# Substitutions in a minibinder against a MarR-type protein

The target was an HTH MarR-type domain-containing protein from Actinomycetota, possibly a single domain of it. Its site combined a largely helical surface of nonpolar and polar side chains with a short loop.

Target sequence: MGRLARKTASPDLGILGARLLFGLQGELFRRGAELGFNDLRPQHGAVLAYLDENGLRQTEITRLAGRNKQTIGAILDELERLGYLTRVPDPTDRRARLVMPTARGTAWMEVSDAIIADIERRHARMVGEEDYAAFLNTLKIITGSV

Starting minibinder, 66 residues: SETKEEQYNDLFDPAYNAGWKVKDSVEDIIKKYKLSEEEAKKLREASDVIIALIFIQALDQFESLQ

Folding the sequences together gives this model.
């Protein structure tokens, strides 16, 4: 039995993690497209996930996303072109830029939060609320250690 | 940029983008050839393993740089 066949029959953490990541993002952006956000792709999630209504510095978004700086910069440029965010000078430090959501960006924040909450509620019903809460806590610990 | 975090992120991004190319290609194949639900399920499951192997190769490359 080859390595692919073994991992298909008995998925390890890498396979399960990829299933979770790509499955969640696939559902999120598919449902978002059905609600009028058909110009977004899962790759945009690296920035979209950290938008804040009060603004956040580009350097902070890069740190939180854990992606390389060039990738975050390219996503910021595209999302600005698509009308989801703007970048304005930080009034407390004119050398810095704040990433501010537009009305369309704010609408995505609300829609995506609701879709994720619905996905989580579905999983909690499937496995039990206590078990799902424990799973999320364990996952937070594991991902925080890397 | 030479930090361990930056080196990891430089390997992660191509793997992540490749993963989405695999997912998109799988959905295109399912649609083009009108695969049954059973056939589509098997193809998606195989693609999950392929994507995981892409990430494992990227991690191996990161560790070799240490």

All structures and outcomes here came from computational prediction, with no affinity measured.

Initially, binder helix 1 placed N9, D10, F12 and D13 along the target's G66–N68 loop, and Y16, W20 and K23 around target F22. Binder helix 2 met target L4, T8, I15, R19 and F22. A script chose the substitutions, and each variant was built from and compared with the incumbent, the best design so far.

## Around target F22 and the interface margins

Variant 1, K to Y at position 23, had lower predicted affinity. The binder's lysine had rested against target F22, but with tyrosine the complex could not be placed reliably, leaving no new contacts to explain the decline. The starting design stayed.

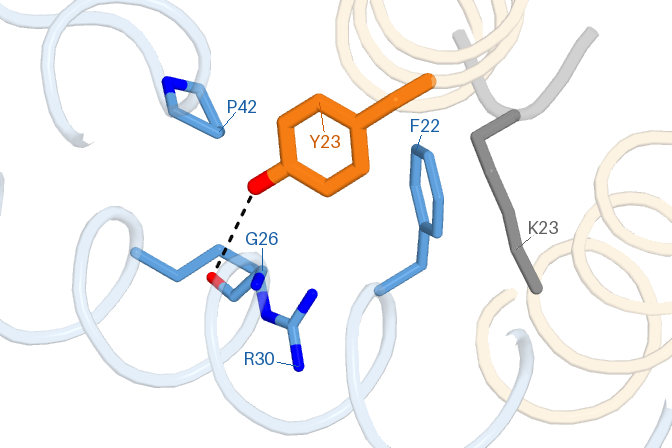
K to Y at position 23 beside target F22, G26, R30 and P42, with the old side chain gray, the new one orange and target residues blue. Here and below, any dashes link polar atoms that lie close in one sampled model; some don't hold up in repeat predictions, and the text doesn't count them.

Variant 2, I to K at position 56, left computed binding about level. This helix 2 isoleucine had only grazed target R3, and lysine found no lasting partner, suggesting a peripheral position. The substitution was not kept.

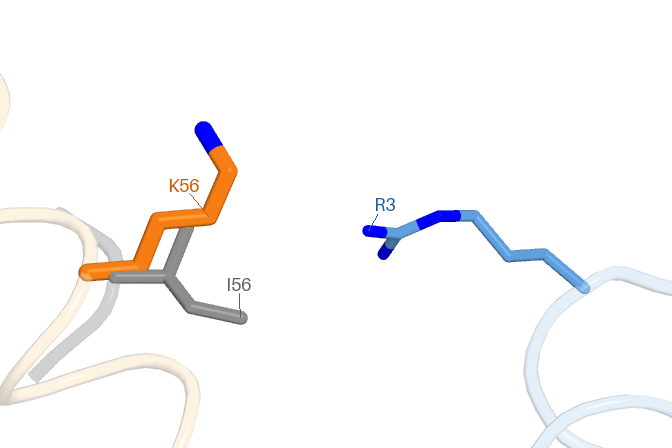
I to K at position 56, shown with target R3.

Variant 3, P to K at position 14, was favored by the calculation and became the incumbent. Neither residue consistently touched the target, so contacts did not explain the gain. Proline lacks the backbone hydrogen used in helical hydrogen bonding, and replacing it may have steadied helix 1 between binder D13 and Y16.

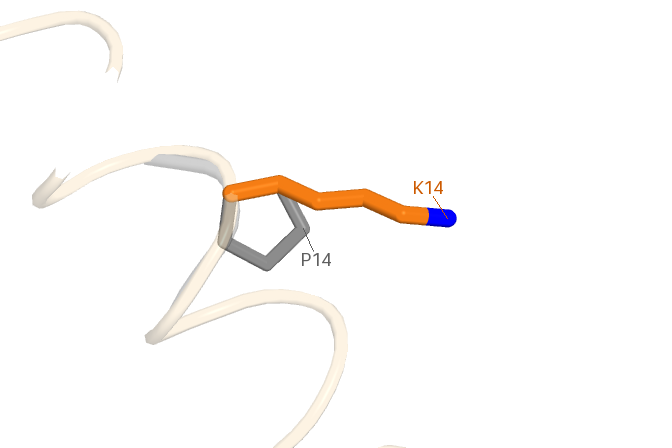
P to K at position 14, with no target residue near enough to draw.

Variant 4 applied K to Y at position 23 to the new incumbent, and computed binding went down. Tyrosine traded contact with target F22 for packing and a backbone hydrogen bond at target G26, plus a hydrogen bond to target R30. That arginine formed a salt bridge with binder E27 but lay near the like-charged binder R44. Binder N9 lost its packing against target R67 and N68, and binder Y16 shifted its packing from target Q25 to R67. The costs apparently outweighed the gains, and lysine was retained.

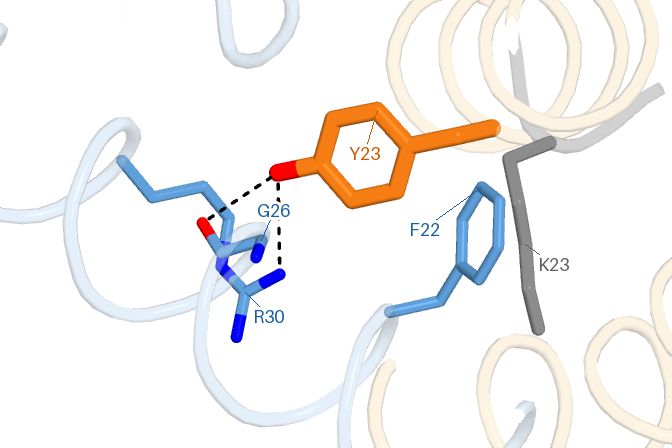
K to Y at position 23, shown with target F22, G26 and R30.

## Helix 1 against target Q25, P42 and the R67 loop

Variant 5 combined S to M at position 1, Y to D at position 16 and I to V at position 51, and its predicted affinity was far lower. No dependable binding arrangement emerged. Binder Y16 had nestled among target L21, F22, Q25 and Q43, hydrogen bonding to Q25 and the P42 backbone, a role that short, charged aspartate could hardly fill. Binder I51 had also touched target F22, whereas S1 had no steady contact. Position 16 was the likeliest cause, though it was not isolated.

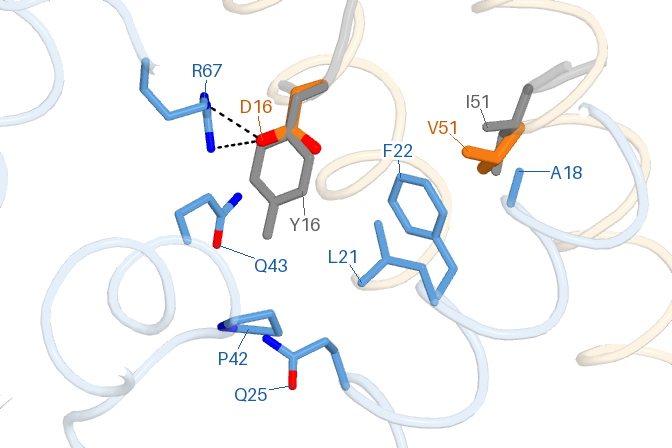
Y to D at position 16 and I to V at position 51, with target residues including L21, F22, Q25 and Q43.

Variant 6, with D to Y at position 13, K to F at position 23 and I to R at position 51, underperformed badly in silico. Binder D13 had formed a salt bridge with target R67 and a hydrogen bond with target T71, while binder K23 and I51 flanked target F22. The variant's placement was uncertain. Removing the acid or bringing a bulky charge to a nonpolar contact could each have contributed.

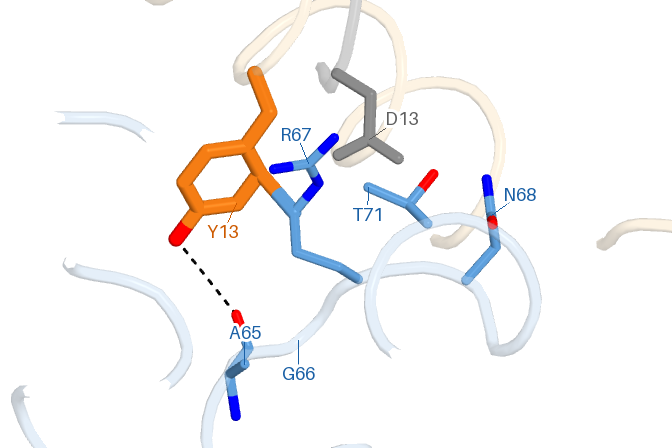
D to Y at position 13, shown with target A65 through N68 and T71.

Variant 7 paired D to Y at position 13 with K to N at position 23 and was strongly disfavored by the calculation. Binder I51 was intact this time, yet the model again settled on no reliable complex. This pointed toward the lost charge pairing with target R67, which neutral tyrosine cannot supply, although position 23 had changed too.

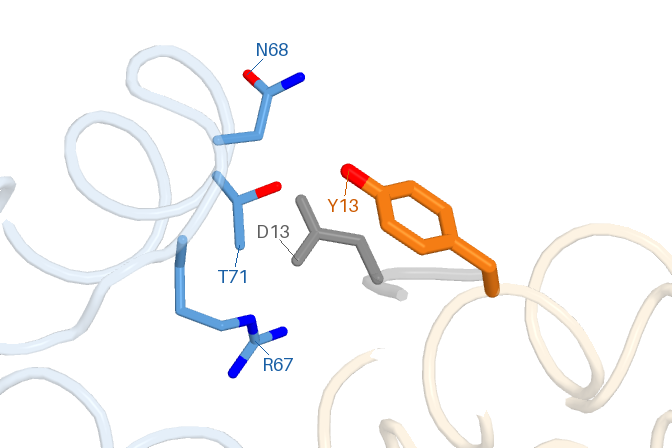
D to Y at position 13, overlaid on the earlier design's pose, with target R67, N68 and T71.

Variant 8, F to Y at position 12, made little difference to predicted affinity and was not adopted. Both rings lay against target R67, and the added hydroxyl gained no contact, suggesting that the aromatic face was what mattered there.

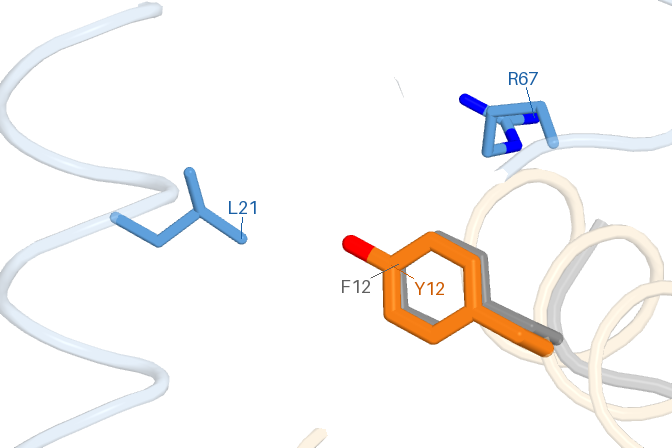
F to Y at position 12 beside target L21 and R67.

In variant 9, N to W at position 9 and W to I at position 20 sent computed binding sharply down. Binder N9 had touched target R67 and N68, and binder W20 had spanned target F22, Q25, P42 and Q43. The new geometry was unresolved. Isoleucine may have covered too little of that broad patch, or the new tryptophan may have crowded the loop.

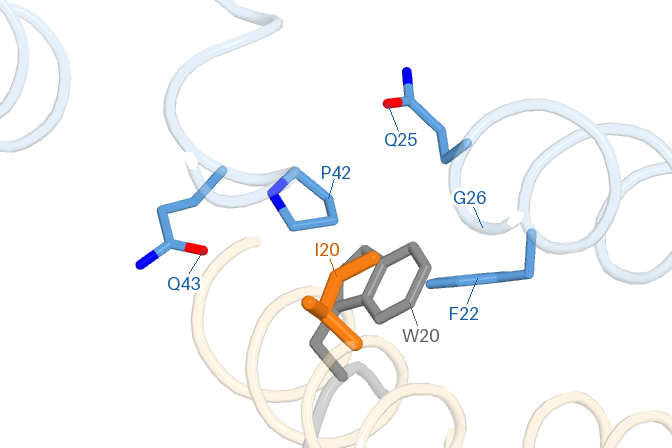
W to I at position 20 among target F22, Q25, G26, P42 and Q43.

Variant 10, Y to E at position 16, was expected to be a far weaker binder. It yielded no trustworthy complex and, as a single substitution, tied the loss to this position. Like aspartate in variant 5, glutamate probably failed to replace the ring against target L21 and F22. Nor can a carboxylate donate a hydrogen bond to the target's P42 backbone. Variant 3 remained the incumbent.

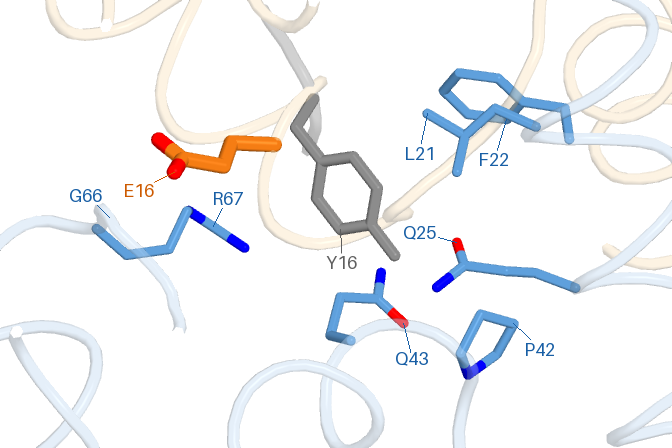
Y to E at position 16, overlaid on the earlier design's pose, with target residues including L21, F22, Q25 and P42.

## Both helices across target L4, R19 and F22

Variant 11 carried F to Y at position 12, A to L at position 46 and L to D at position 53, and it outperformed the incumbent in silico. Binder Y12 kept the contact with target R67, and L46 reached target L4, where alanine had made no steady contact. Position 53 lost a marginal touch with target R3, while binder I51 gained target A18. Because the tyrosine alone had been neutral, added nonpolar packing along helix 2 was a plausible explanation. All three substitutions were carried forward.

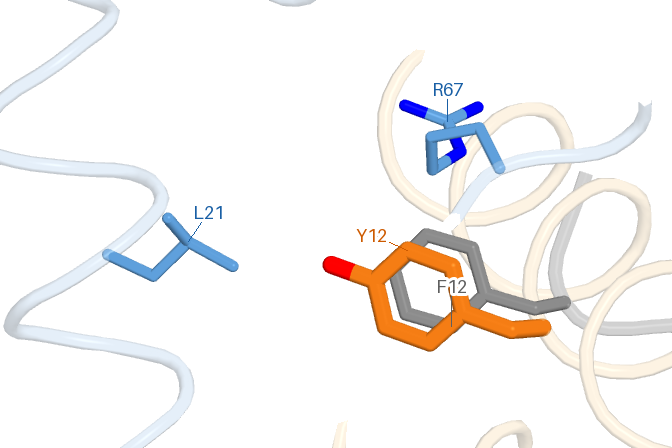
F to Y at position 12, shown with target L21 and R67.

Variant 12 introduced W to V at position 20, L to W at position 46 and D to L at position 48, and predicted affinity fell steeply. The binder could not be positioned with confidence. It had lost the large ring over target F22 and P42, the leucine against target L4 and the acid paired with target R19, and these effects could not be separated.

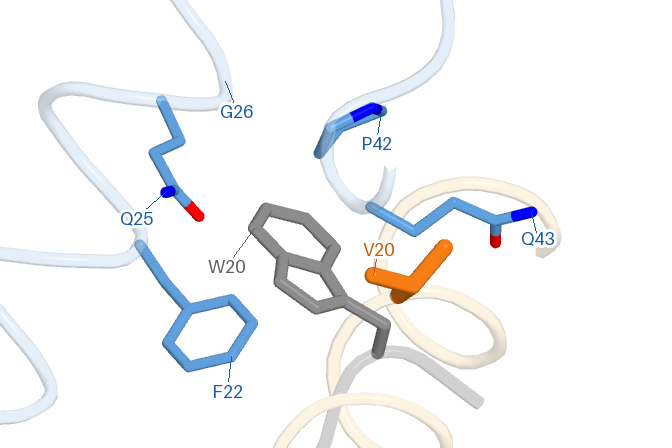
W to V at position 20 among target F22, Q25, G26, P42 and Q43.

With Y to W at position 12 and D to F at position 48, variant 13 had higher predicted affinity and became the incumbent. Binder W12 still leaned on target R67. Binder F48 gave up the salt bridge to target R19 but lay against both R19 and A18. Elsewhere, binder E6 gained a backbone hydrogen bond to target N68, and binder Y16 picked up contact with target L21. Aromatic rings can sit well against arginine, so either substitution might have helped, and the salt bridge was evidently dispensable here.

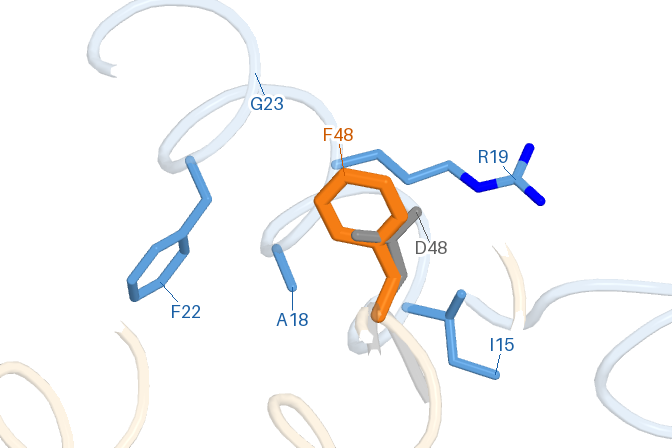
D to F at position 48 beside target I15, A18, R19, F22 and G23.

Variant 14, W to K at position 20 with D to Q at position 53, was heavily disfavored by the calculation. The binder adopted a different pose, with K20 against target E34 instead of the patch around F22 and P42. Position 53 had little or no contact before or after, so loss of the tryptophan was the more likely cause.

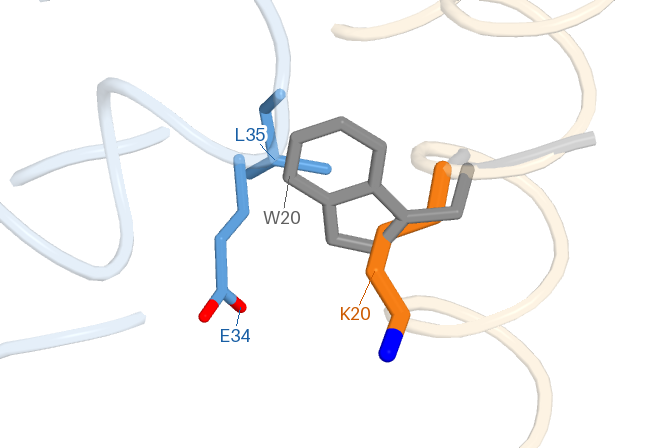
W to K at position 20, with the old binder overlaid on the new pose, near target E34 and L35.

Variant 15 joined W to V at position 20 with F to Y at position 55, and computed binding dropped far below the incumbent's. Both original residues had contacted target F22, and no reliable arrangement replaced theirs. Valine was probably too small for the tryptophan's patch, although a penalty from the new hydroxyl could not be excluded.

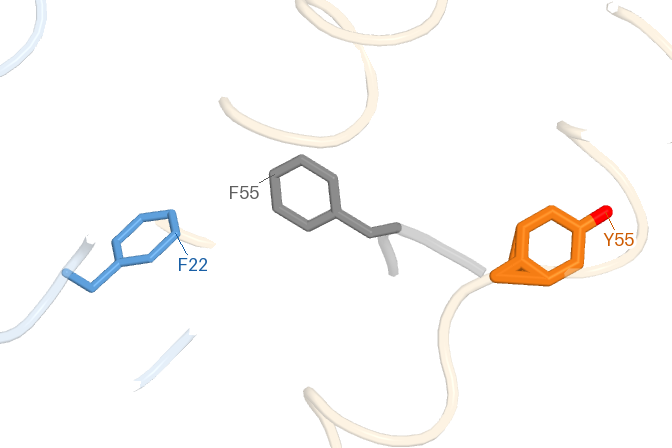
F to Y at position 55, overlaid on the earlier design's pose, beside target F22.

## Target G26 and the surrounding contacts

Variant 16, K to Y at position 23 with E to D at position 45, was expected to be a stronger binder, and both substitutions were kept. Binder Y23 touched target F22 and G26, whereas in variant 4 it had left F22. Binder D45 formed a salt bridge with target R19, which glutamate had only brushed. Binder V49 gained target K7, and binder Y16 lost its packing against target Q25. Since this tyrosine alone had twice been disfavored, the gain may have come from the aspartate or from a background that now accommodated the ring.

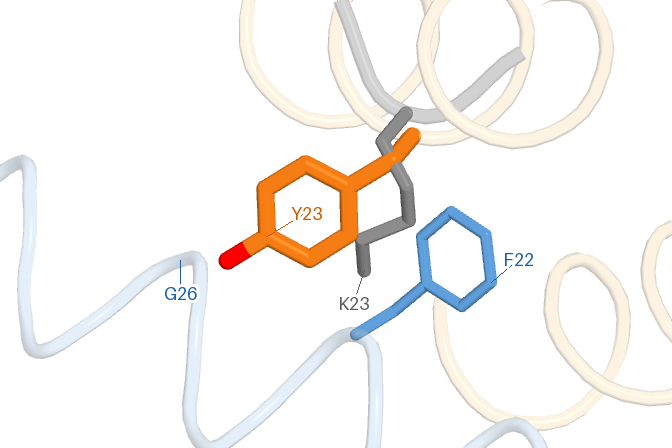
K to Y at position 23 beside target F22 and G26.

Variant 17, E to H at position 6 plus W to S at position 20, greatly underperformed in silico. Binder E6 had engaged target N68 through packing and a backbone hydrogen bond, and the variant's own contacts could not be established. Small, polar serine probably left the W20 patch uncovered, consistent with the other replacements there, though histidine may have contributed.

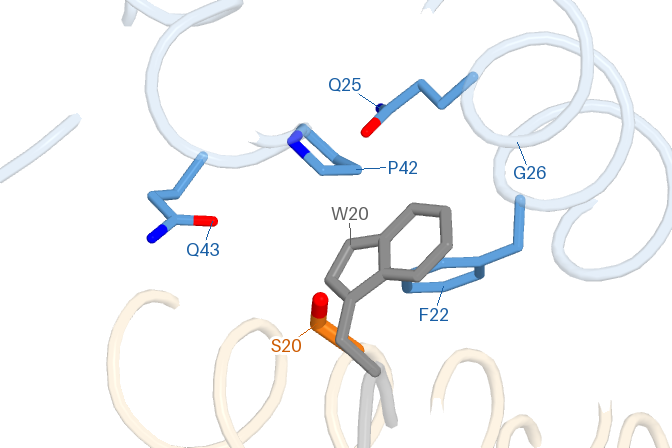
W to S at position 20 among target F22, Q25, G26, P42 and Q43.

For variant 18, D to W at position 13 and A to I at position 52, predicted affinity was much lower. No convincing complex formed in the model. Tryptophan removed the acid that had bonded to target R67 and T71, echoing variants 6 and 7. Isoleucine may also have been too bulky where alanine had fitted against target I15.

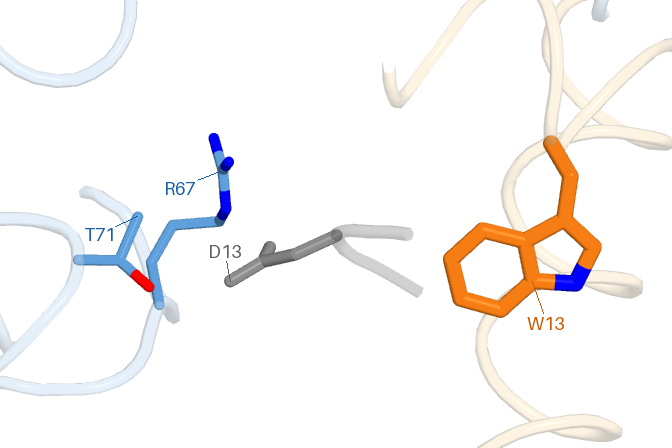
D to W at position 13, overlaid on the earlier design's pose, with target R67 and T71.

Variant 19, Y to F at position 23, lowered computed binding and was discarded. Phenylalanine held the contact with target F22 but lost G26. As only the hydroxyl differed, its added reach or polarity appeared useful in this background.

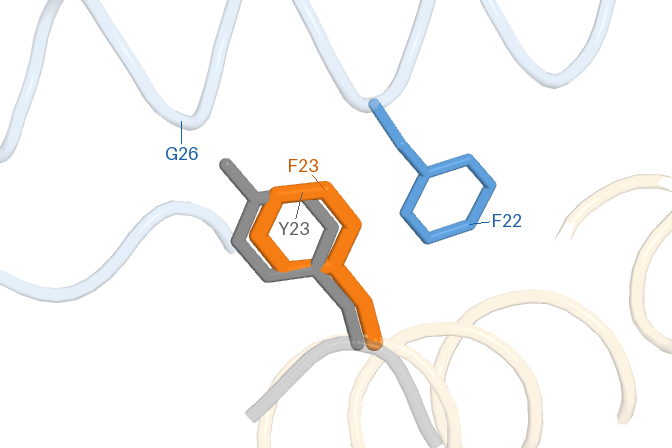
Y to F at position 23 beside target F22 and G26.

## The whole interface

Variant 16 was the best design overall, with a confidently modelled interface and far higher predicted affinity than the start. It carried W12, K14, Y23, D45, L46, F48 and D53.

Final sequence: SETKEEQYNDLWDKAYNAGWKVYDSVEDIIKKYKLSEEEAKKLRDLSFVIIADIFIQALDQFESLQ

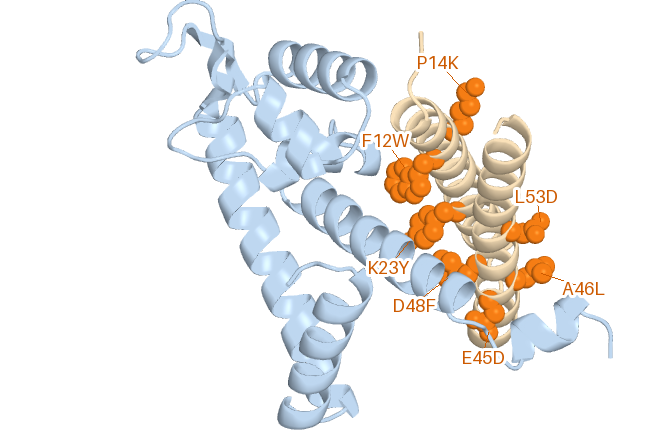
The final complex, with the target pale blue, the binder pale orange and side chains that differ from the start as orange spheres.

The predictions favored an aromatic core around target F22: binder Y16 for packing and hydrogen bonds to target Q25 and P42, and W20 for broad coverage, accompanied by I51 and F55. At the target's R67 loop, they favored aspartate at binder position 13 beside an aromatic residue at 12, with lysine preferred over proline at 14. The favored helix 2 presented nonpolar L46, F48, V49 and A52 along the target's L4 to R19 stretch, with D45 pairing with R19. Tyrosine at binder position 23 surpassed phenylalanine in the final background but was disfavored as a lone replacement for lysine earlier.

The calculations argued against acids at position 16, aromatic replacements for D13, and smaller side chains in place of W20. Of these, only position 16 was tested alone, but every variant that altered any of the three had far lower predicted affinity.